The target is a cyclic-phosphate processing receiver domain-containing protein from Paenibacillus.

Target sequence: MIDLFLDDLRPCPKGFHIARTVEEAVSICESNNIRRLSLDHDLGGVEGNYTLTGYDFCKWLVEKWVLGDYSALPEAIFLHTSNPVGRDNMRQILHRYNPGEVKVYNSPMPEYNLATGGFVEGF

Starting minibinder sequence: MSEEEKGKLKEKAERALDWIGFDIPDSFEKFDRQIKEFKEEMESEIGKGGDPEKIRKIINKFKRNVESFVSSIETQLKLLEIIEEYAKQ

Predicted structure:
């Protein structure tokens, strides 16, 4: 199992796999079982003709949950975006279509529970 | 098929239908905004004299948005397969 960080700008936390786009995040999720997801909403698509967001990734994930097209569920999803509308939209569909016990946190999570081996704030 | 298996398949089909009912309108709303943005950007650029390079970029952006929308709708067809599976029982 791996930890996945979806963010177009921030440095990848230590021990996490990085995705800079929704497509990259999807590819990693299709090839690995994910333990923890940390998701931004705004992925810089406006300037580069990139139009997908963390919300679009959440829609992809919900589709997989509804289809039953998954081998394992993540333990936790952290919505680390500073965009409150985007965060609420992501949280709402993850809550409504949650297939079980995936914990969804409505906050950015530097160093929490992974400071000894994962998240390292300020790097 | 057991009653338990039929019940689980029914629940799966109901969740798929619920998601289809949310996702398709949500995707249309996003695409509607993209159409309005395309029209506004194009009218603004034409009003400035119509720089061919800027026009090309506006069109290419909208082409990608159309392709994304079509792909989203095609994905919904896969969800209908779950409902068809239930209907065969």
């Amino acid at each position: 199992m791996i930890d996945l960080f979806l963010d177009d700008l921030r440095p990848c936390p230590k021990g996490f796999h990085i995705a800079r786009t929704v497509e990259e995040a999807v590819s990693i999720c299709e090839s690995n079982n994910i333990r923890r997801l940390s998701l931004d909403h705004d992925l810089g698509g406006v300037e580069g003709n990139y139009t997908l967001t963390g919300y679009d990734f959440c829609k992809w994930l919900v589709e997989k949950w509804v289809l039953g097209d998954y081998s394992a569920l993540p333990e936790a999803i952290f919505l680390h975006t500073s965009n409150p509308v985007g965060r609420d939209n992501m949280r709402q569909i993850l809550h409504r279509y949650n297939p079980g016990e995936v914990k969804v946190y409505n906050s950015p999570m530097p160093e929490y529970n992974l400071a000894t081996g994962g998240f390292v704030e300020g790097f | 098929m057991s009653e338990e298996e039929k019940g689980k398949l029914k629940e799966k089909a109901e969740r798929a239908l619920d998601w289809i009912g949310f996702d398709i309108p949500d995707s249309f709303e996003k695409f509607d905004r993209q159409i309005k943005e395309f029209k506004e950007e194009m009218e603004s650029e034409i009003g400035k004299g119509g720089d061919p390079e800027k026009i090309r970029k506006i069109i290419n952006k909208f082409k990608r948005n159309v392709e994304s929308f079509v792909s989203s709708i095609e994905t919904q067809l896969k969800l209908l397969e779950i409902i068809e599976e239930y209907a065969k029982q």

Every structure and every effect on binding described here is a computer prediction, not a measurement.

## Positions 18 and 22

What happens with histidine in place of the binder's Asp18 and glutamate in place of Phe22? Asp18 forms a salt bridge with the target's Arg96 and a hydrogen bond to its Tyr97, while Phe22 rests on its Ile93.

The variant is predicted to bind far worse, and it cannot be placed reliably on the target. Losing a charge pair and putting a charge beside a hydrophobic residue could both contribute.

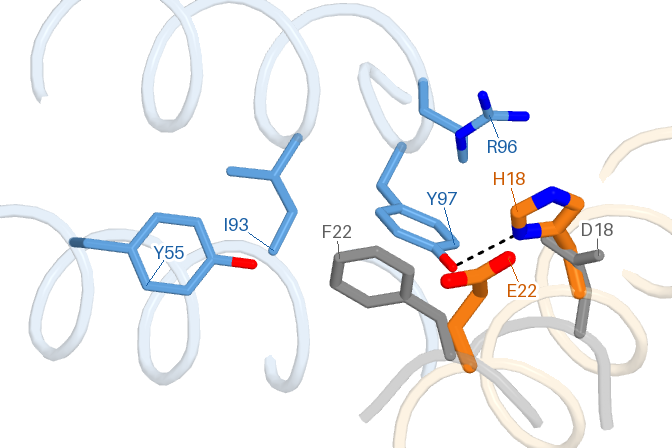
Histidine at 18 and glutamate at 22 near the target's Ile93, Arg96 and Tyr97, with old side chains gray, new ones orange and target residues blue. Only one of the repeated predictions is pictured each time, with dashes for its possible hydrogen bonds; some don't hold up in repeat predictions, and the text doesn't count them.

## Positions 15 and 19

How about isoleucine in place of Arg15 and leucine in place of Trp19? Arg15 only grazes the target, but Trp19 lies against its Lys59, Val62, Val66 and Tyr97.

The pair is expected to hurt badly, again leaving no trustworthy bound arrangement. Leucine may be too small to cover that patch, though the two swaps cannot be separated.

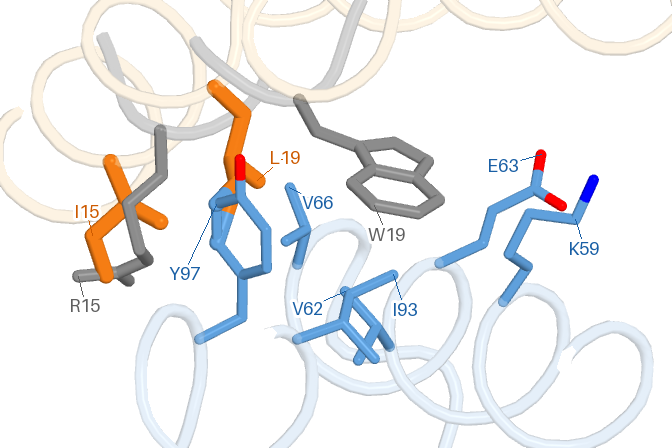
Isoleucine at 15 and leucine at 19, with the target's Lys59, Val62, Val66 and Tyr97.

## Positions 19 and 23

What about tyrosine in place of Trp19, with glutamate in place of Asp23? Trp19 covers the patch just described, and Asp23 pairs with the target's Lys59.

This variant scores below the starting design. Glu23 keeps the salt bridge and Tyr19 hydrogen-bonds to the target's Glu63, but Lys59 loses its contacts with the ring and with the binder's Ser27. A looser fit around that lysine may be the cost.

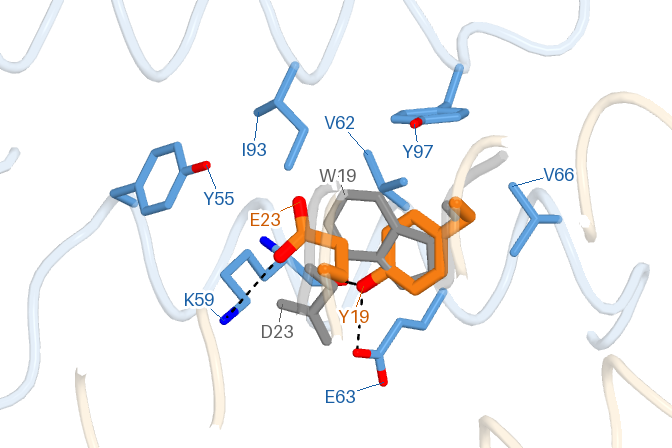
Tyrosine at 19 and glutamate at 23, with the target's Lys59, Glu63 and Tyr97.

## Position 68

What does phenylalanine do in place of Ser68? This serine, on the binder's second helix, scarcely reaches the target's Leu52.

The swap is predicted to improve binding, and the variant becomes the working design. The ring settles against the target's Leu52 and Asp56, probably burying surface that serine leaves open. Farther along the helix, Thr75 and Lys78 now meet the target's Leu67.

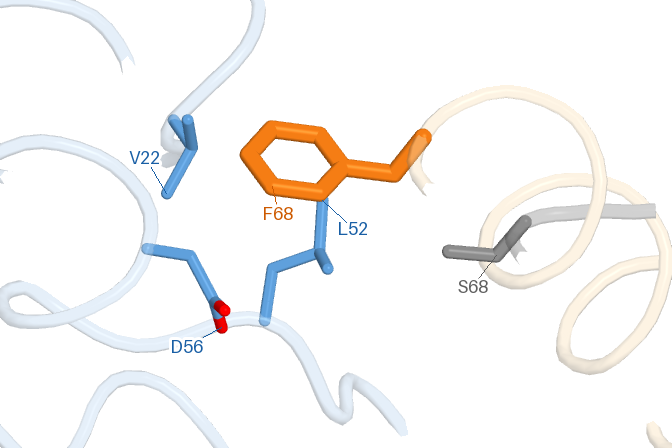
Phenylalanine in place of Ser68, with the target's Val22, Leu52 and Asp56.

## Position 23

And asparagine in place of Asp23? The aspartate has its salt bridge to the target's Lys59, and also sits near the target's Glu63.

This is expected to help, so Asn23 joins Phe68 in the working design. The amide hydrogen-bonds to both target residues, and the binder's Trp19 and Gln76 gain hydrogen bonds to Glu63. Removing the repulsion between two acids seems worth more than the salt bridge.

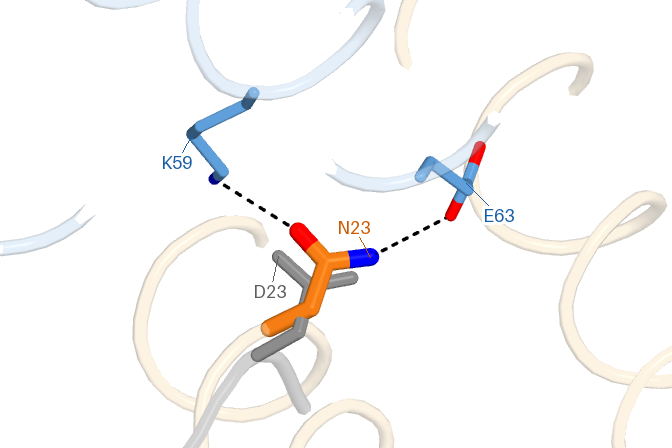
Asparagine in place of Asp23, with the target's Lys59 and Glu63.

## Position 75

What comes of asparagine in place of Thr75, which leans on the target's Glu63?

Predicted binding is about the same, and Thr75 stays. Asparagine keeps the contact and adds a hydrogen bond to Glu63, perhaps only replacing one that water would supply.

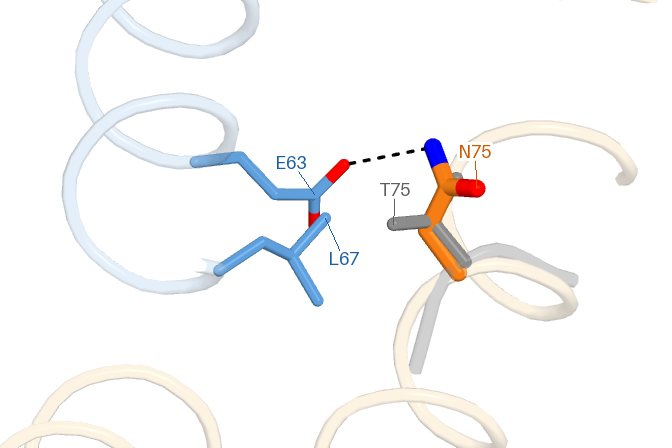
Asparagine in place of Thr75, with the target's Glu63 and Leu67.

## Positions 19 and 68

How does methionine fare in place of both Trp19 and Phe68? Trp19 spans its patch and bonds to the target's Glu63, while Phe68 touches the target's Val22, Leu52 and Asp56.

The variant scores far below the working design. Met19 loses Lys59 and the hydrogen bond, and Met68 retains only Leu52. Flexible chains probably cover these surfaces less well than broad rings, though neither swap is tested alone.

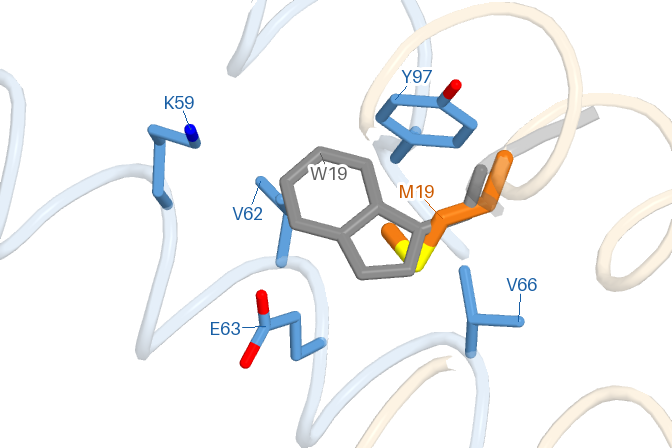
Methionine in place of Trp19, with the target's Lys59, Val62, Glu63, Val66 and Tyr97.

## Positions 55 and 75

What if leucine in place of the binder's Ile55 accompanies asparagine in place of Thr75? Ile55 has no lasting contact with the target, and Thr75 rests on its Glu63.

Little change is predicted, and neither swap is kept. Asn75 gains a hydrogen bond to Glu63 while Asn23 loses one, so the two may cancel. Leu55 stays clear of the target.

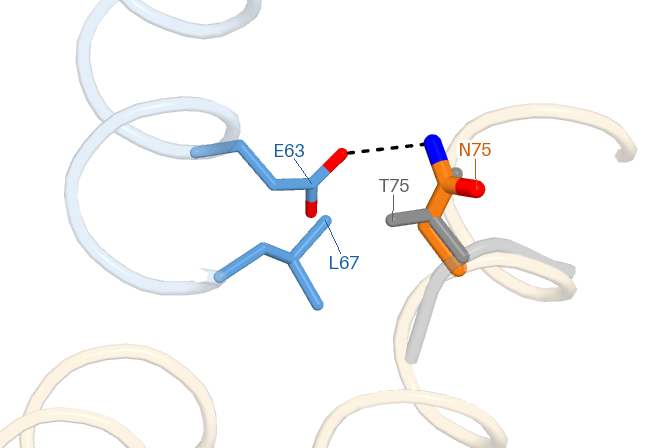
Asparagine in place of Thr75, beside the target's Glu63 and Leu67.

## Position 12

What follows from arginine in place of Lys12, which here just brushes the target's Val66, Leu67 and Gly68?

The variant scores level with the working design, which keeps Lys12. Arginine hydrogen-bonds to the backbone of Leu67, but such a bond at the rim of the interface is probably worth little.

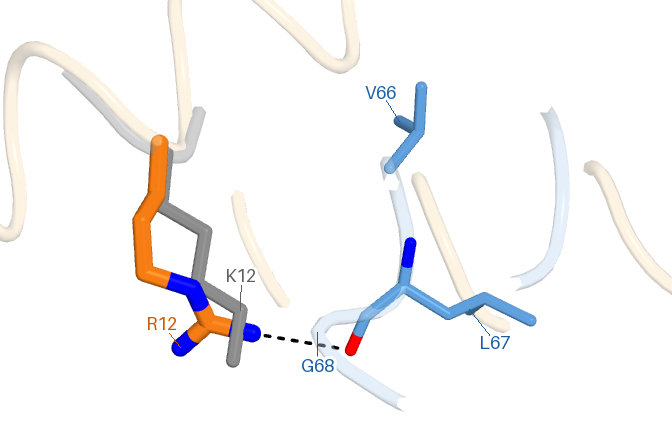
Arginine in place of Lys12, with the target's Val66, Leu67 and Gly68.

## Positions 42 and 73

What of leucine in place of Met42 and methionine in place of Ile73? Neither binder residue makes steady contact with the target.

Together they are predicted to improve binding, and both enter the working design. Neither new side chain engages the target, although the binder's Ser72 gains a hydrogen bond to the target's Glu63. The helices may settle differently, but the contacts offer no direct explanation.

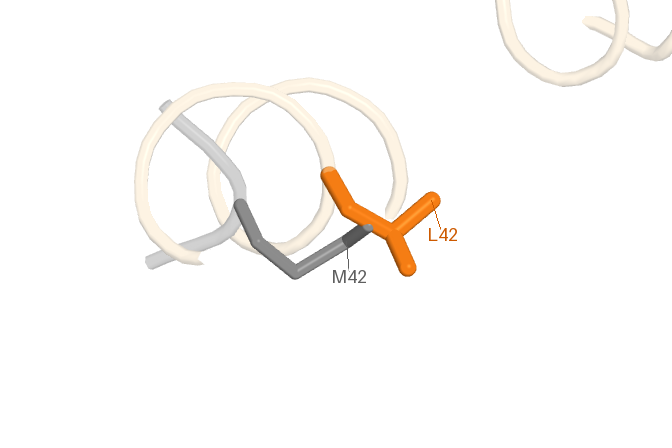
Leucine in place of Met42, with no target residue near enough to draw.

## Position 30

How does tyrosine serve in place of Lys30? The lysine forms a salt bridge with the target's Asp56 and hydrogen-bonds to the backbone of its Thr51.

The swap is expected to hurt and is dropped. Tyrosine keeps the backbone bond but loses Asp56, which suggests that the positive charge matters here.

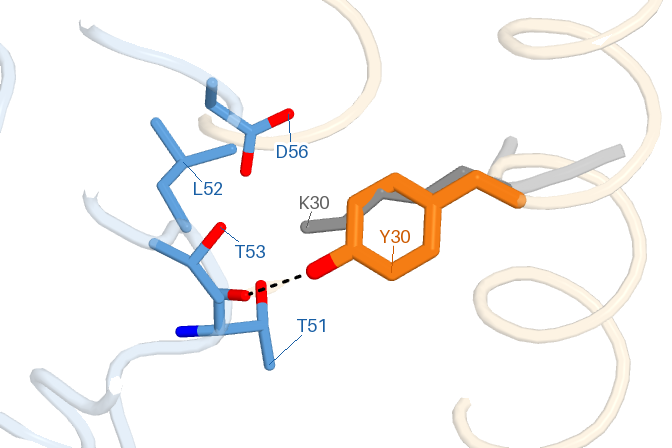
Tyrosine in place of Lys30, with the target's Thr51 and Asp56.

## Positions 12 and 57

What happens with tyrosine in place of Lys12 and glutamate in place of Lys57? Lys12 now bonds to the backbone of the target's Leu67, and Lys57 skims the target's Glu47.

This variant is predicted to bind worse. Tyr12 gives up the bond and only grazes the target's Tyr70, while Glu57 has no steady partner. Replacing two positive charges may be costly against a largely acidic surface.

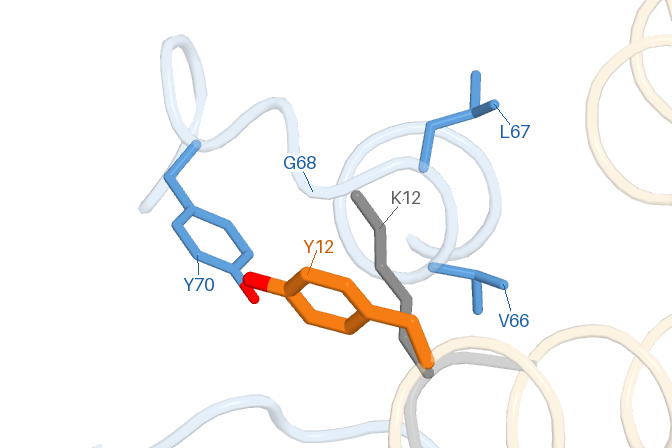
Tyrosine in place of Lys12, with the target's Leu67 and Tyr70.

## Positions 22 and 68

What about glutamine in place of Phe22 and glycine in place of Phe68? The first ring sits on the target's Ile93, the second on its Leu52 and Asp56.

A large loss of binding is predicted. Gln22 makes only glancing contacts, Gly68 has no steady ones, and the binder's Asp26 loses its salt bridge to the target's Lys59. Both swaps remove hydrophobic packing, and glycine may also weaken the helix.

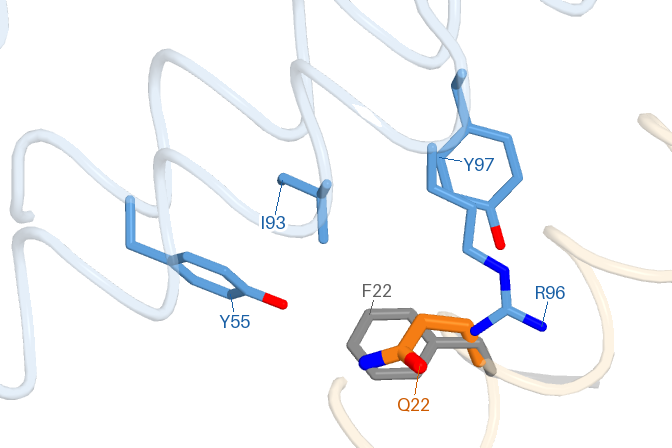
Glutamine in place of Phe22, with the target's Tyr55, Arg96 and Tyr97.

## Position 68 and charge

What does glutamate do in place of Phe68, the ring against the target's Leu52 and Asp56?

It is predicted to impair binding. Glutamate hardly reaches Leu52, and the binder's Ser72 loses its bond to the target's Glu63. As with the original serine, a polar side chain seems to leave this surface uncovered, and Asp56 may also repel the acid.

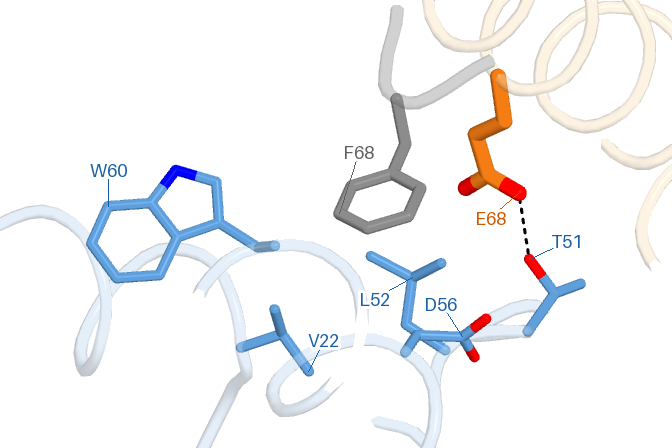
Glutamate in place of Phe68, with the target's Val22, Leu52, Asp56 and Trp60.

## Position 19

How much changes with alanine in place of Trp19? The tryptophan touches the target's Lys59, Val62, Glu63, Val66 and Tyr97.

The variant scores far below the working design. Alanine reaches only Val66 and Tyr97, and the binder's Asp18, Asn23 and Ser72 also lose contacts. This swap isolates position 19, and suggests that the large ring both fills the site and steadies its neighbors.

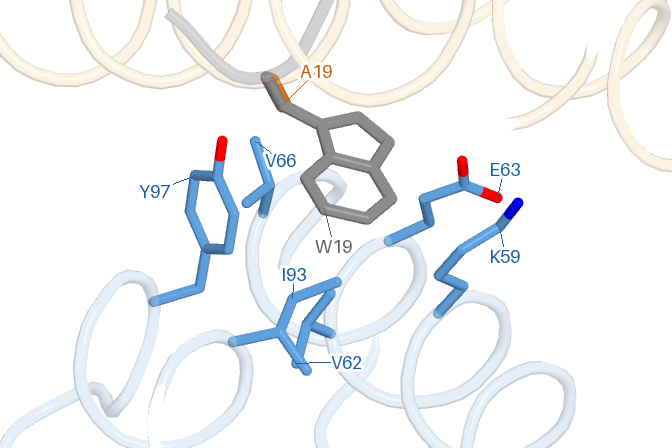
Alanine in place of Trp19, with the target's Lys59, Val62, Glu63, Val66 and Tyr97.

## Position 79

What comes of arginine in place of Leu79, which nestles against the target's Val66 and Leu67?

The swap is expected to hurt severely. Arginine gains a salt bridge to the target's Glu63 but leaves Val66, and the binder's Asn23 loses its own bond to Glu63. The charge pair apparently cannot repay the lost hydrophobic fit.

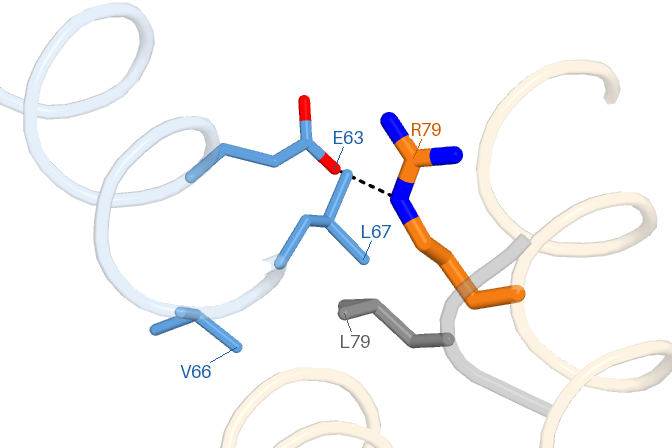
Arginine in place of Leu79, with the target's Glu63, Val66 and Leu67.

## Positions 41 and 75

And alanine in place of Glu41, with asparagine in place of Thr75? Glu41 has no steady target contact, while Thr75 now touches the target's Glu63 and Leu67.

The variant is predicted to bind better and becomes the working design. Asn75 adds its hydrogen bond to Glu63. Ala41 only brushes the target's Tyr50, but the binder's Lys61 and Asn65 now engage that residue. Trimming the glutamate may let this loop approach. Still, Ala41 is never tested alone, and Asn75 made no difference only in an earlier design, so the credit belongs to the pair.

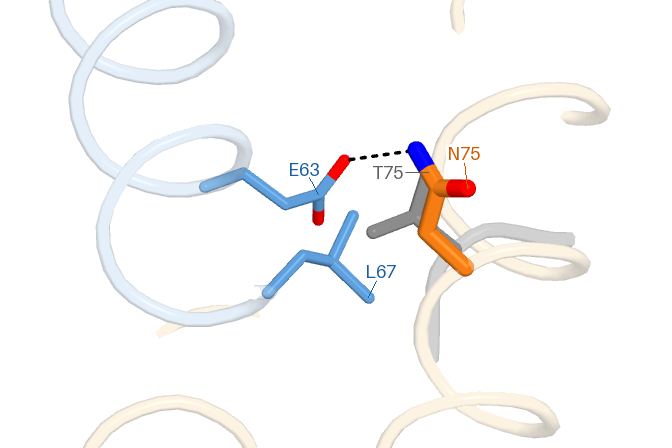
Asparagine in place of Thr75, near the target's Glu63 and Leu67.

## Position 67

What is the effect of lysine in place of the binder's Glu67, which has no lasting contact with the target?

Predicted binding hardly moves, and Glu67 stays. Lysine finds no partner either, which probably explains why reversing the charge matters so little.

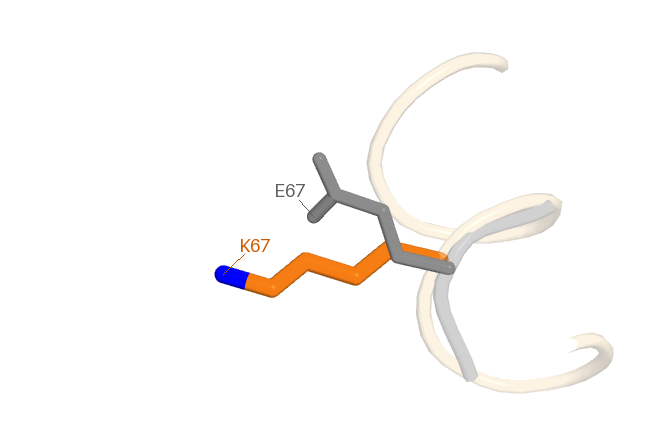
Lysine in place of Glu67, with no target residue close enough to show.

## Position 35

What about valine in place of Ile35, another binder residue without steady target contact?

The variant scores about even, so Ile35 remains. Valine also stays off the target, and the binder seems to tolerate the smaller side chain.

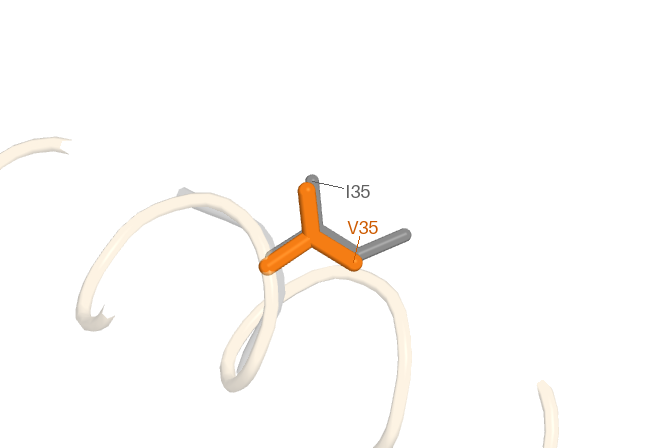
Valine in place of Ile35, with no target residue within drawing range.

## What the predictions favor

The best design carries Asn23, Ala41, Leu42, Phe68, Met73 and Asn75. It is predicted to bind far better than the start, with a confidently modelled interface.

Final sequence: MSEEEKGKLKEKAERALDWIGFNIPDSFEKFDRQIKEFKEALESEIGKGGDPEKIRKIINKFKRNVEFFVSSMENQLKLLEIIEEYAKQ

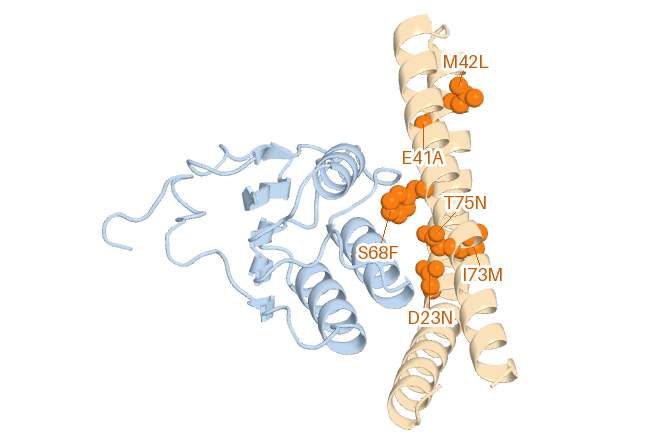
The final complex, with the target pale blue, the binder pale orange and side chains that differ from the start as orange spheres.

The predictions favor large hydrophobic side chains at the binder's main contact points: tryptophan at 19 across the target's Val62, Val66 and Tyr97, phenylalanine at 68 against its Val22, Leu52, Asp56 and Trp60, and leucine at 79 on its Val66 and Leu67. Phe22 on the target's Ile93 and Asp18 on its Arg96 also look worth keeping, though both are changed only in paired swaps.

Among polar residues, they favor a positive charge at 30, facing the target's Asp56, and a neutral amide at 23, between its Lys59 and Glu63. They argue against shrinking Trp19, putting a charge at 68 or 79, placing an acid beside the target's Glu63, and giving up hydrophobic packing for an extra polar bond.